Target, a bacterial nucleotidyltransferase domain-containing protein: MHGLTKRDMEYILEAVKKHPEIKEVILYGSRAMGNHKKGSDVDLALVGEEVTQKVLRKVYDDLNEELPLPYFFDVLIYHEITNQELKKHIDNLGKSIYKA

Starting minibinder, 83 residues: STKEYKLKVSQKDAFKKEDEIIKFIMKIKGIKLSKKPKNASLEIISKRPGKYQKFVISFEIDGKEYEVNFIIDKKGTAIFYED

Here is the predicted structure of the unmutated complex.
Amino acid sequence: MHGLTKRDMEYILEAVKKHPEIKEVILYGSRAMGNHKKGSDVDLALVGEEVTQKVLRKVYDDLNEELPLPYFFDVLIYHEITNQELKKHIDNLGKSIYKA
Amino acid sequence: STKEYKLKVSQKDAFKKEDEIIKFIMKIKGIKLSKKPKNASLEIISKRPGKYQKFVISFEIDGKEYEVNFIIDKKGTAIFYED
């Protein structure tokens, strides 16, 4: 789904579930819209009022450096979004892939 | 379940072995090796060093486009996943 295998989703959830601060993960961008191209990033928003930059860095490192996932992940913290067009995109077109 | 397929290709040699990688993918997908791929492209998608270098490879056979993500570890093993 969204160009991700069942195995890919299992690794993503493993990385996210380490951090109880993360209450939801939203897939956004071209993969959420179903129009992704080759080499498209996997765009994830971490939702949770207690999610910190330290948590973000650990998830980012797991997804991009430690786990055998054949994609680049762009990860952000939802409550830190300042770009209102990006926030509207995530709110309107994002797909929730995990809820705690 | 996801299946894993392995091919010996170093990170350094990936672009030199594009044809070999495509033939391996064709075997995985059950495509006859006599078919000729067109519009082949291999790109690195990892942005910094890690355990794995990450790639996307694309090609066309008989009007059908294939796009495959894979990784190469530091030991020179390319790893492909198929559902």
């Amino acid at each position: 789904m969204h160009g991700l295998t069942k195995r890919d989703m299992e690794y993503i959830l493993e990385a996210v579930k380490k951090h109880p601060e993360i209450k939801e993960v939203i897939l956004y961008g071209s993969r959420a819209m179903g129009n992704h191209k080759k080499g498209s990033d996997v765009d994830l928003a971490l939702v949770g009022e207690e999610v910190t930059q330290k948590v973000l860095r650990k998830v980012y490192d797991d997804l991009n450096e430690e786990l055998p996932l054949p994609y680049f992940f762009d990860v952000l913290i939802y409550h830190e979004i300042t770009n209102q067009e990006l926030k509207k995109h995530i709110d309107n077109l994002g797909k929730s892939i995990y809820k705690a | 379940s996801t299946k894993e397929y392995k091919l010996k290709v170093s990170q350094k040699d990936a672009f030199k072995k594009e044809d070999e990688i495509i033939k391996f993918i064709m075997k995985i997908k059950g495509i006859k090796l006599s078919k000729k791929p067109k519009n082949a492209s291999l790109e690195i998608i990892s942005k910094r060093p890690g355990k794995y270098q990450k790639f996307v490879i694309s090609f066309e056979i008989d009007g059908k486009e294939y796009e495959v993500n894979f990784i190469i570890d530091k030991k020179g093993t390319a790893i492909f996943y198929e559902d």

The target's site is largely loops. It includes a nonpolar stretch, L67 to F72, preceded by acidic E65 and E66; a loop carrying K38, G39 and D41; and an N-terminal patch around T5, R7, D8 and Y11. The structures here are computed, so every effect on binding is a prediction rather than a measurement. Each candidate is built from, and compared with, the reference, the best design so far.

Candidate 1 is N69A+Y81H. Binder N69 hydrogen-bonds to the target's P70 backbone, and binder Y81 to target R7. In the model, the pair seems to diminish affinity. No reliable binding pose emerges; losing either bond could be responsible.

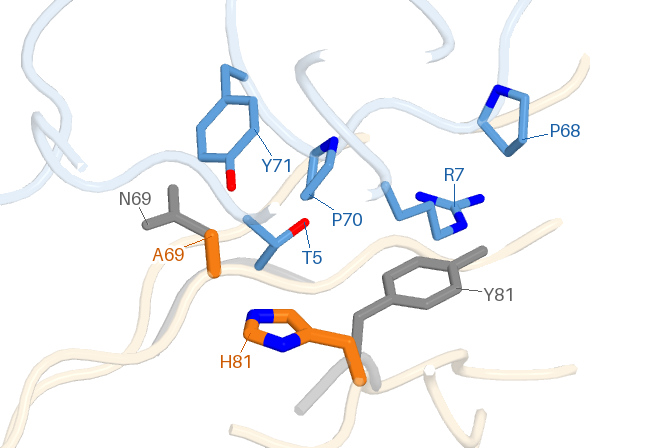
N69A+Y81H overlaid on the reference pose near target R7 and P70, with old side chains gray, new ones orange and target residues blue. The close-ups each come from a single predicted structure, whose polar contacts are dashed; only those that persist from model to model count as bonds in the text.

Candidate 2 is K47V+F70E. Binder K47 rests against target F72, while F70 grazes target P70. Applied to this binder, the pair is predicted to be strongly detrimental to binding. The complex cannot be placed confidently. A charge replacing an aromatic strand residue might disturb the binder's fold.

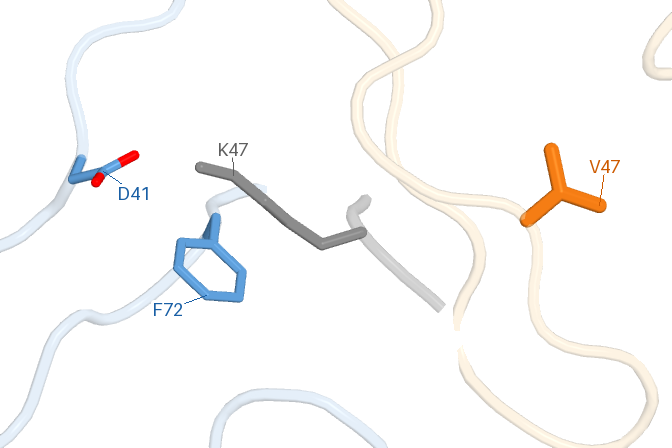
K47V overlaid on the reference pose near target D41 and F72.

Candidate 3, K47R+I71V, changes the same lysine and an isoleucine lying against target P68 and P70. I'd call it a predicted winner for binding, and it becomes the reference. Binder R47 keeps target F72 and adds a salt bridge to D41, while binder V71 retains both prolines. Elsewhere, binder E4 pairs with target R7, although binder E67 and Y81 lose hydrogen bonds. Arginine's reach may help, but neither mutation is tested alone.

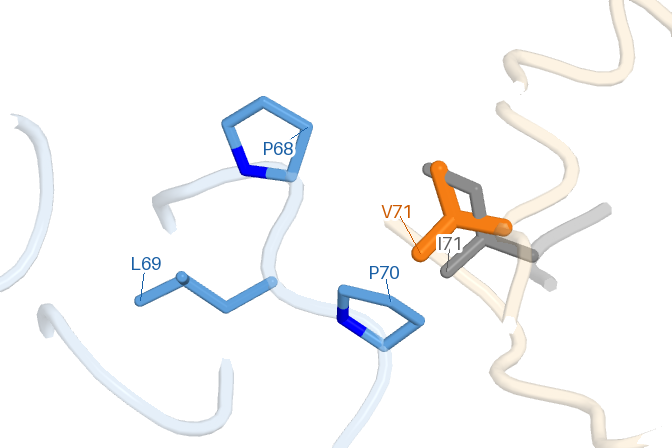
I71V beside target P68, L69 and P70.

Candidate 4, R47L+N69S, replaces the partners of target D41 and the P70 backbone. It seems to diminish predicted affinity. Leucine finds no lasting contact, and serine touches target P70 without the hydrogen bond. Both polar losses plausibly matter.

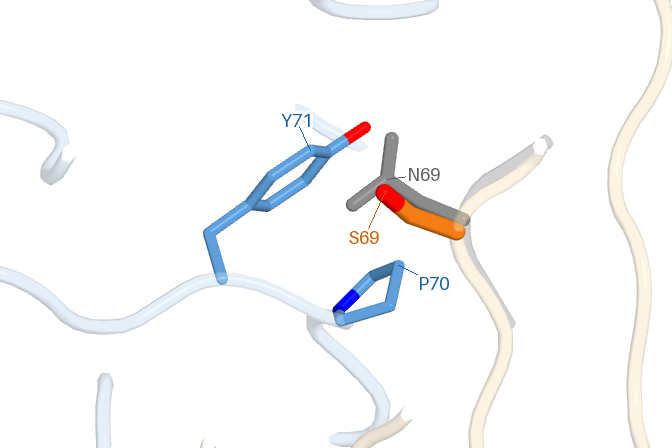
N69S beside target P70 and Y71.

Candidate 5 is E67R+Y81W. The glutamate touches target K38, and the tyrosine target T5, R7 and Y11. The pair is predicted to be detrimental to binding. Tryptophan keeps R7 but trades T5 and Y11 for target P68 and P70. That shift may hurt, as may placing a positive arginine against K38.

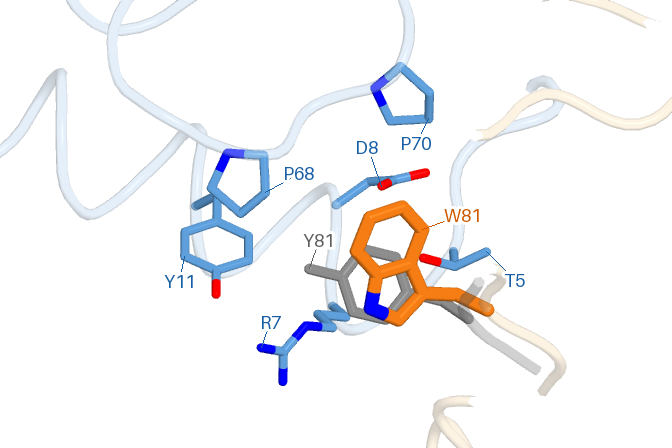
Y81W among target T5, R7, Y11, P68 and P70.

Candidate 6 is E43D+K51Q. Binder E43 forms a salt bridge with target K38, and binder K51 shares a backbone hydrogen bond with target E65. I'd call this about neutral for predicted binding, so the reference stays. Both interactions survive, probably because aspartate keeps the charge and a backbone bond needs no particular side chain.

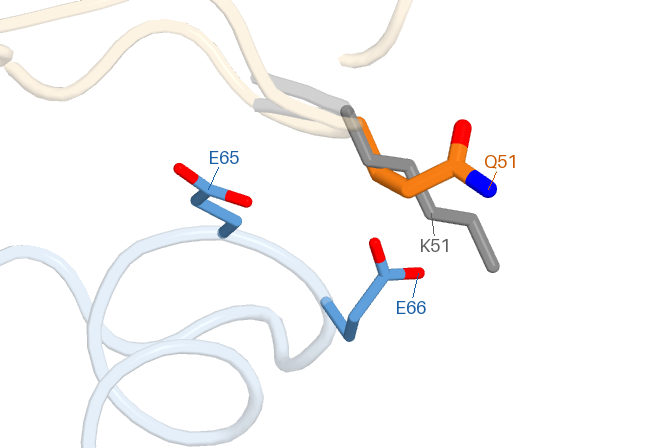
K51Q beside target E65 and E66.

Candidate 7 is K54S+N69W. Binder K54 hydrogen-bonds to the target backbone at L63, N64, L69 and Y71, as the asparagine does at P70. The pair seems to diminish modeled affinity sharply, leaving no dependable pose. Serine is probably too short to replace lysine's reach, and tryptophan may crowd the loop.

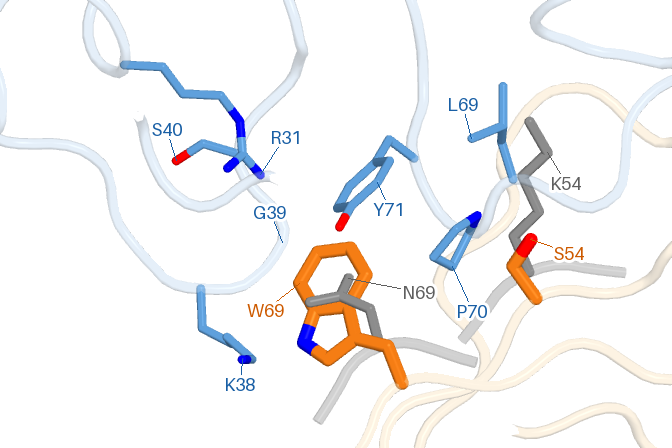
K54S+N69W near target K38, G39, L69, P70 and Y71.

Candidate 8 is I45A+V71I. Binder I45 lies against target Y71 and F72, and binder V71 against target P68 and P70. Applied here, the pair is predicted to be very detrimental to binding. The restored isoleucine keeps both prolines, whereas alanine only brushes F72, suggesting that lost nonpolar packing contributes.

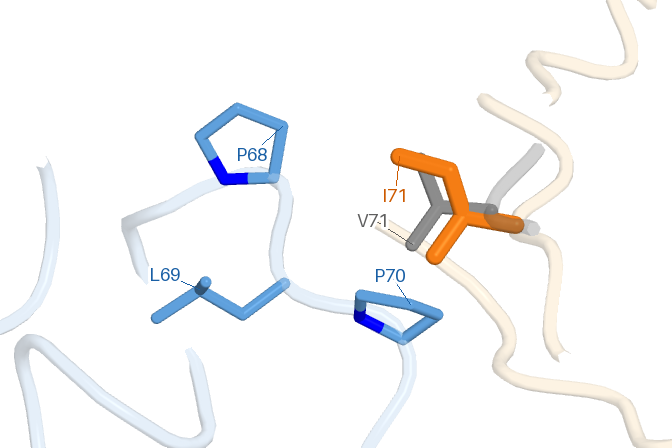
V71I beside target P68, L69 and P70.

Candidate 9 is R48S+S58W. The arginine skims target Y60 and E65, and binder S58 hydrogen-bonds to target K38. I'd expect roughly unchanged binding, and neither mutation is kept. Binder S48 hydrogen-bonds to E65 and the tryptophan covers target K38 and G39, but losses elsewhere may offset these gains.

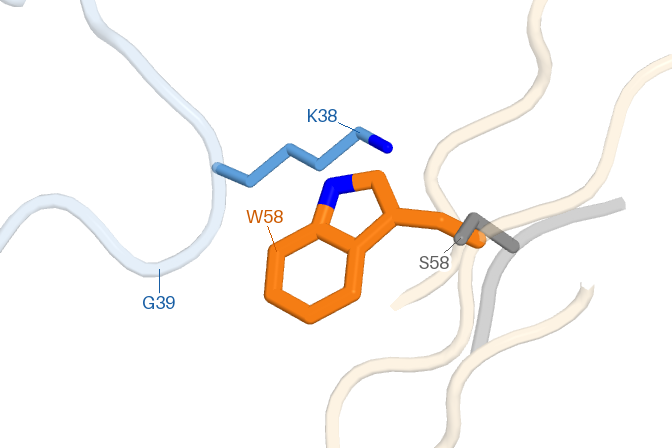
S58W beside target K38 and G39.

Candidate 10 is I45M+Y52M. The isoleucine contacts target Y71 and F72, while the tyrosine spans target E66, L67 and P68. Computed affinity seems to fall steeply, with no trustworthy pose. Flexible methionines may substitute poorly for branched and aromatic shapes.

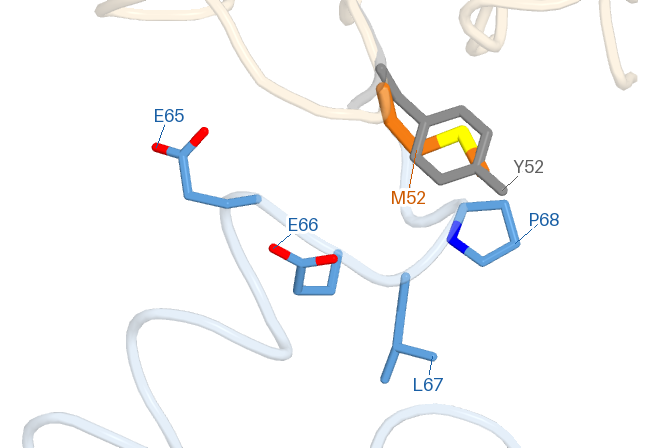
Y52M near target E66, L67 and P68.

Candidate 11, Y52M+F55I, changes that tyrosine again, with a phenylalanine that scarcely reaches target P70. This is predicted to be highly detrimental to binding. Methionine retains only target P68, and isoleucine has no stable contact. Both Y52M candidates point toward a need for the broad ring, though neither isolates it.

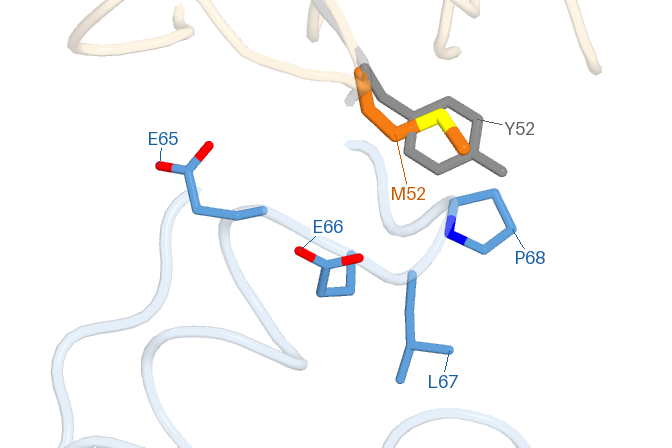
Y52M with target E65 through P68.

Candidate 12 is R48G+Y81R. Binder R48 has only glancing contacts with target Y60 and E65, while binder Y81 sits on target T5, R7 and Y11. I'd call it a big winner for predicted binding, and it becomes the reference. Glycine makes no lasting contact. Binder R81 keeps the tyrosine's partners and adds a salt bridge to target D8 and a hydrogen bond to the target's P68 backbone. Linking these two patches likely helps, although glycine may contribute, and binder K51 also regains a salt bridge with target E66.

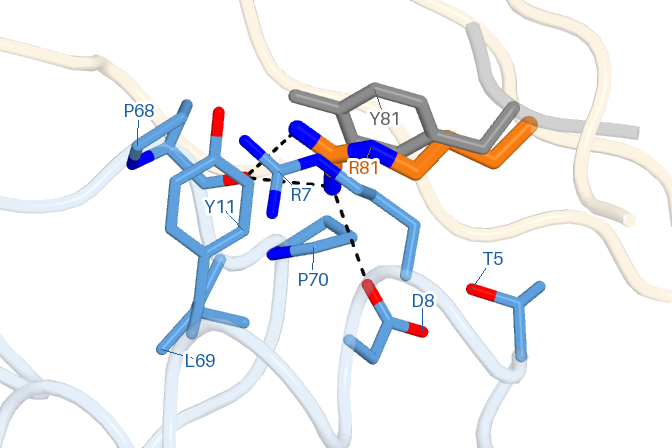
Y81R among target T5, R7, D8, Y11 and P68.

Candidate 13, R47K+R81T, replaces the arginines paired with target D41 and D8. It seems to diminish modeled affinity. Lysine holds both D41 and target F72 here, so that salt bridge does not require arginine. Threonine hydrogen-bonds to target T5 but loses D8, Y11 and P68, the likelier cause.

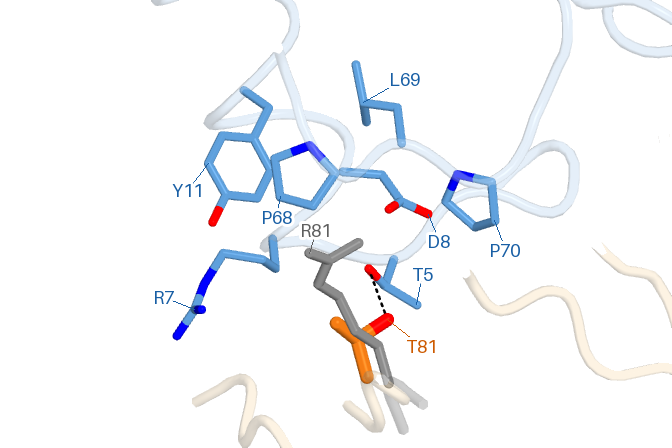
R81T among target T5, R7, D8, Y11 and P68.

Candidate 14, R47V+N69W, alters the side chains meeting target D41 and F72, and target P70 and Y71, respectively. It is predicted to be severely detrimental to binding. No convincing pose remains to explain why, though each mutation has appeared in an earlier candidate that also lacked one.

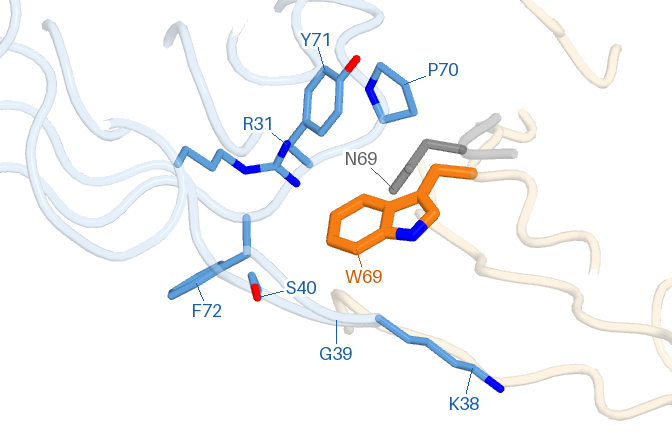
N69W near target K38, G39, P70, Y71 and F72.

Candidate 15 is R47Y+G50R. Binder R47 pairs with target D41, and G50 just reaches target E65. I'd call this a predicted loser for binding. Binder R50 gains a salt bridge to E65, but tyrosine finds no steady partner and binder K51 loses its backbone bond. The new bridge apparently cannot cover those losses.

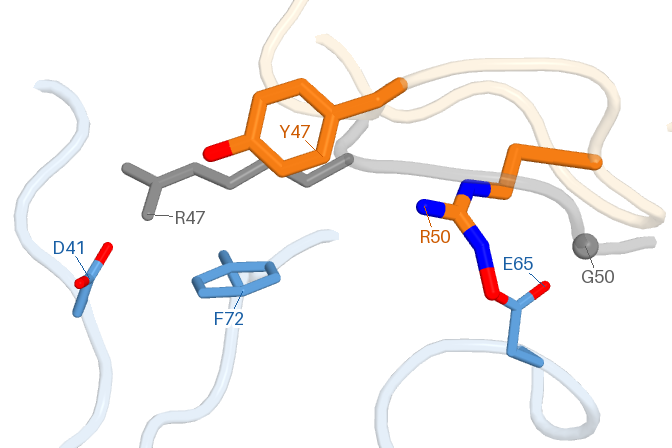
R47Y+G50R near target D41, E65 and F72.

Candidate 16 is K54Q+V56F. The lysine bonds to the target backbone at L63, N64, L69 and Y71, and the valine grazes target G39. Predicted affinity seems to drop greatly. Phenylalanine settles against target K38 and G39, but glutamine loses L63 and N64, and binder N69 loses its hydrogen bond. Like serine earlier, glutamine lacks the positive charge that probably suits this cluster of backbone carbonyls.

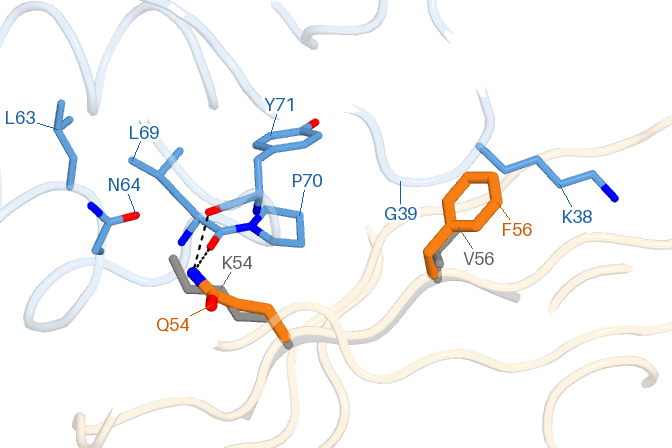
K54Q+V56F near target K38, G39, L63, N64, L69 and Y71.

The best design is candidate 12, which carries K47R+R48G+I71V+Y81R and is predicted to bind far better than the start, with a confidently modeled interface: STKEYKLKVSQKDAFKKEDEIIKFIMKIKGIKLSKKPKNASLEIISRGPGKYQKFVISFEIDGKEYEVNFVIDKKGTAIFRED

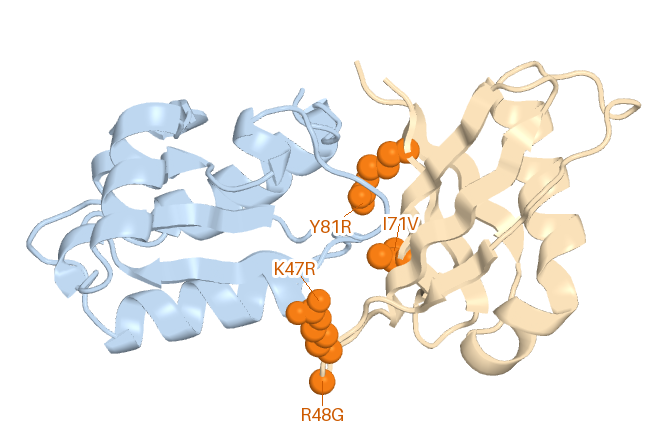
The final complex, with the target pale blue, the binder pale orange and side chains changed from the start as orange spheres.

For this target, the predictions favor precise polar contacts around a nonpolar stretch, though paired mutations make each assignment an inference. On the binder, they favor lysine at 54 and asparagine at 69 to engage the target's backbone, a positive side chain at 47 for target D41, and arginine at 81 to link target D8 and P68. Binder I45, Y52 and V71 supply branched or aromatic surfaces against the target's L67 to F72 loop. Binder positions 43, 48, 51 and 58 appear more forgiving of the changes tried. The predictions argue against uncharged residues at 47 or 54, replacing the asparagine at 69, shrinking the side chain at 45 or 81, and trading the ring at 52 for methionine.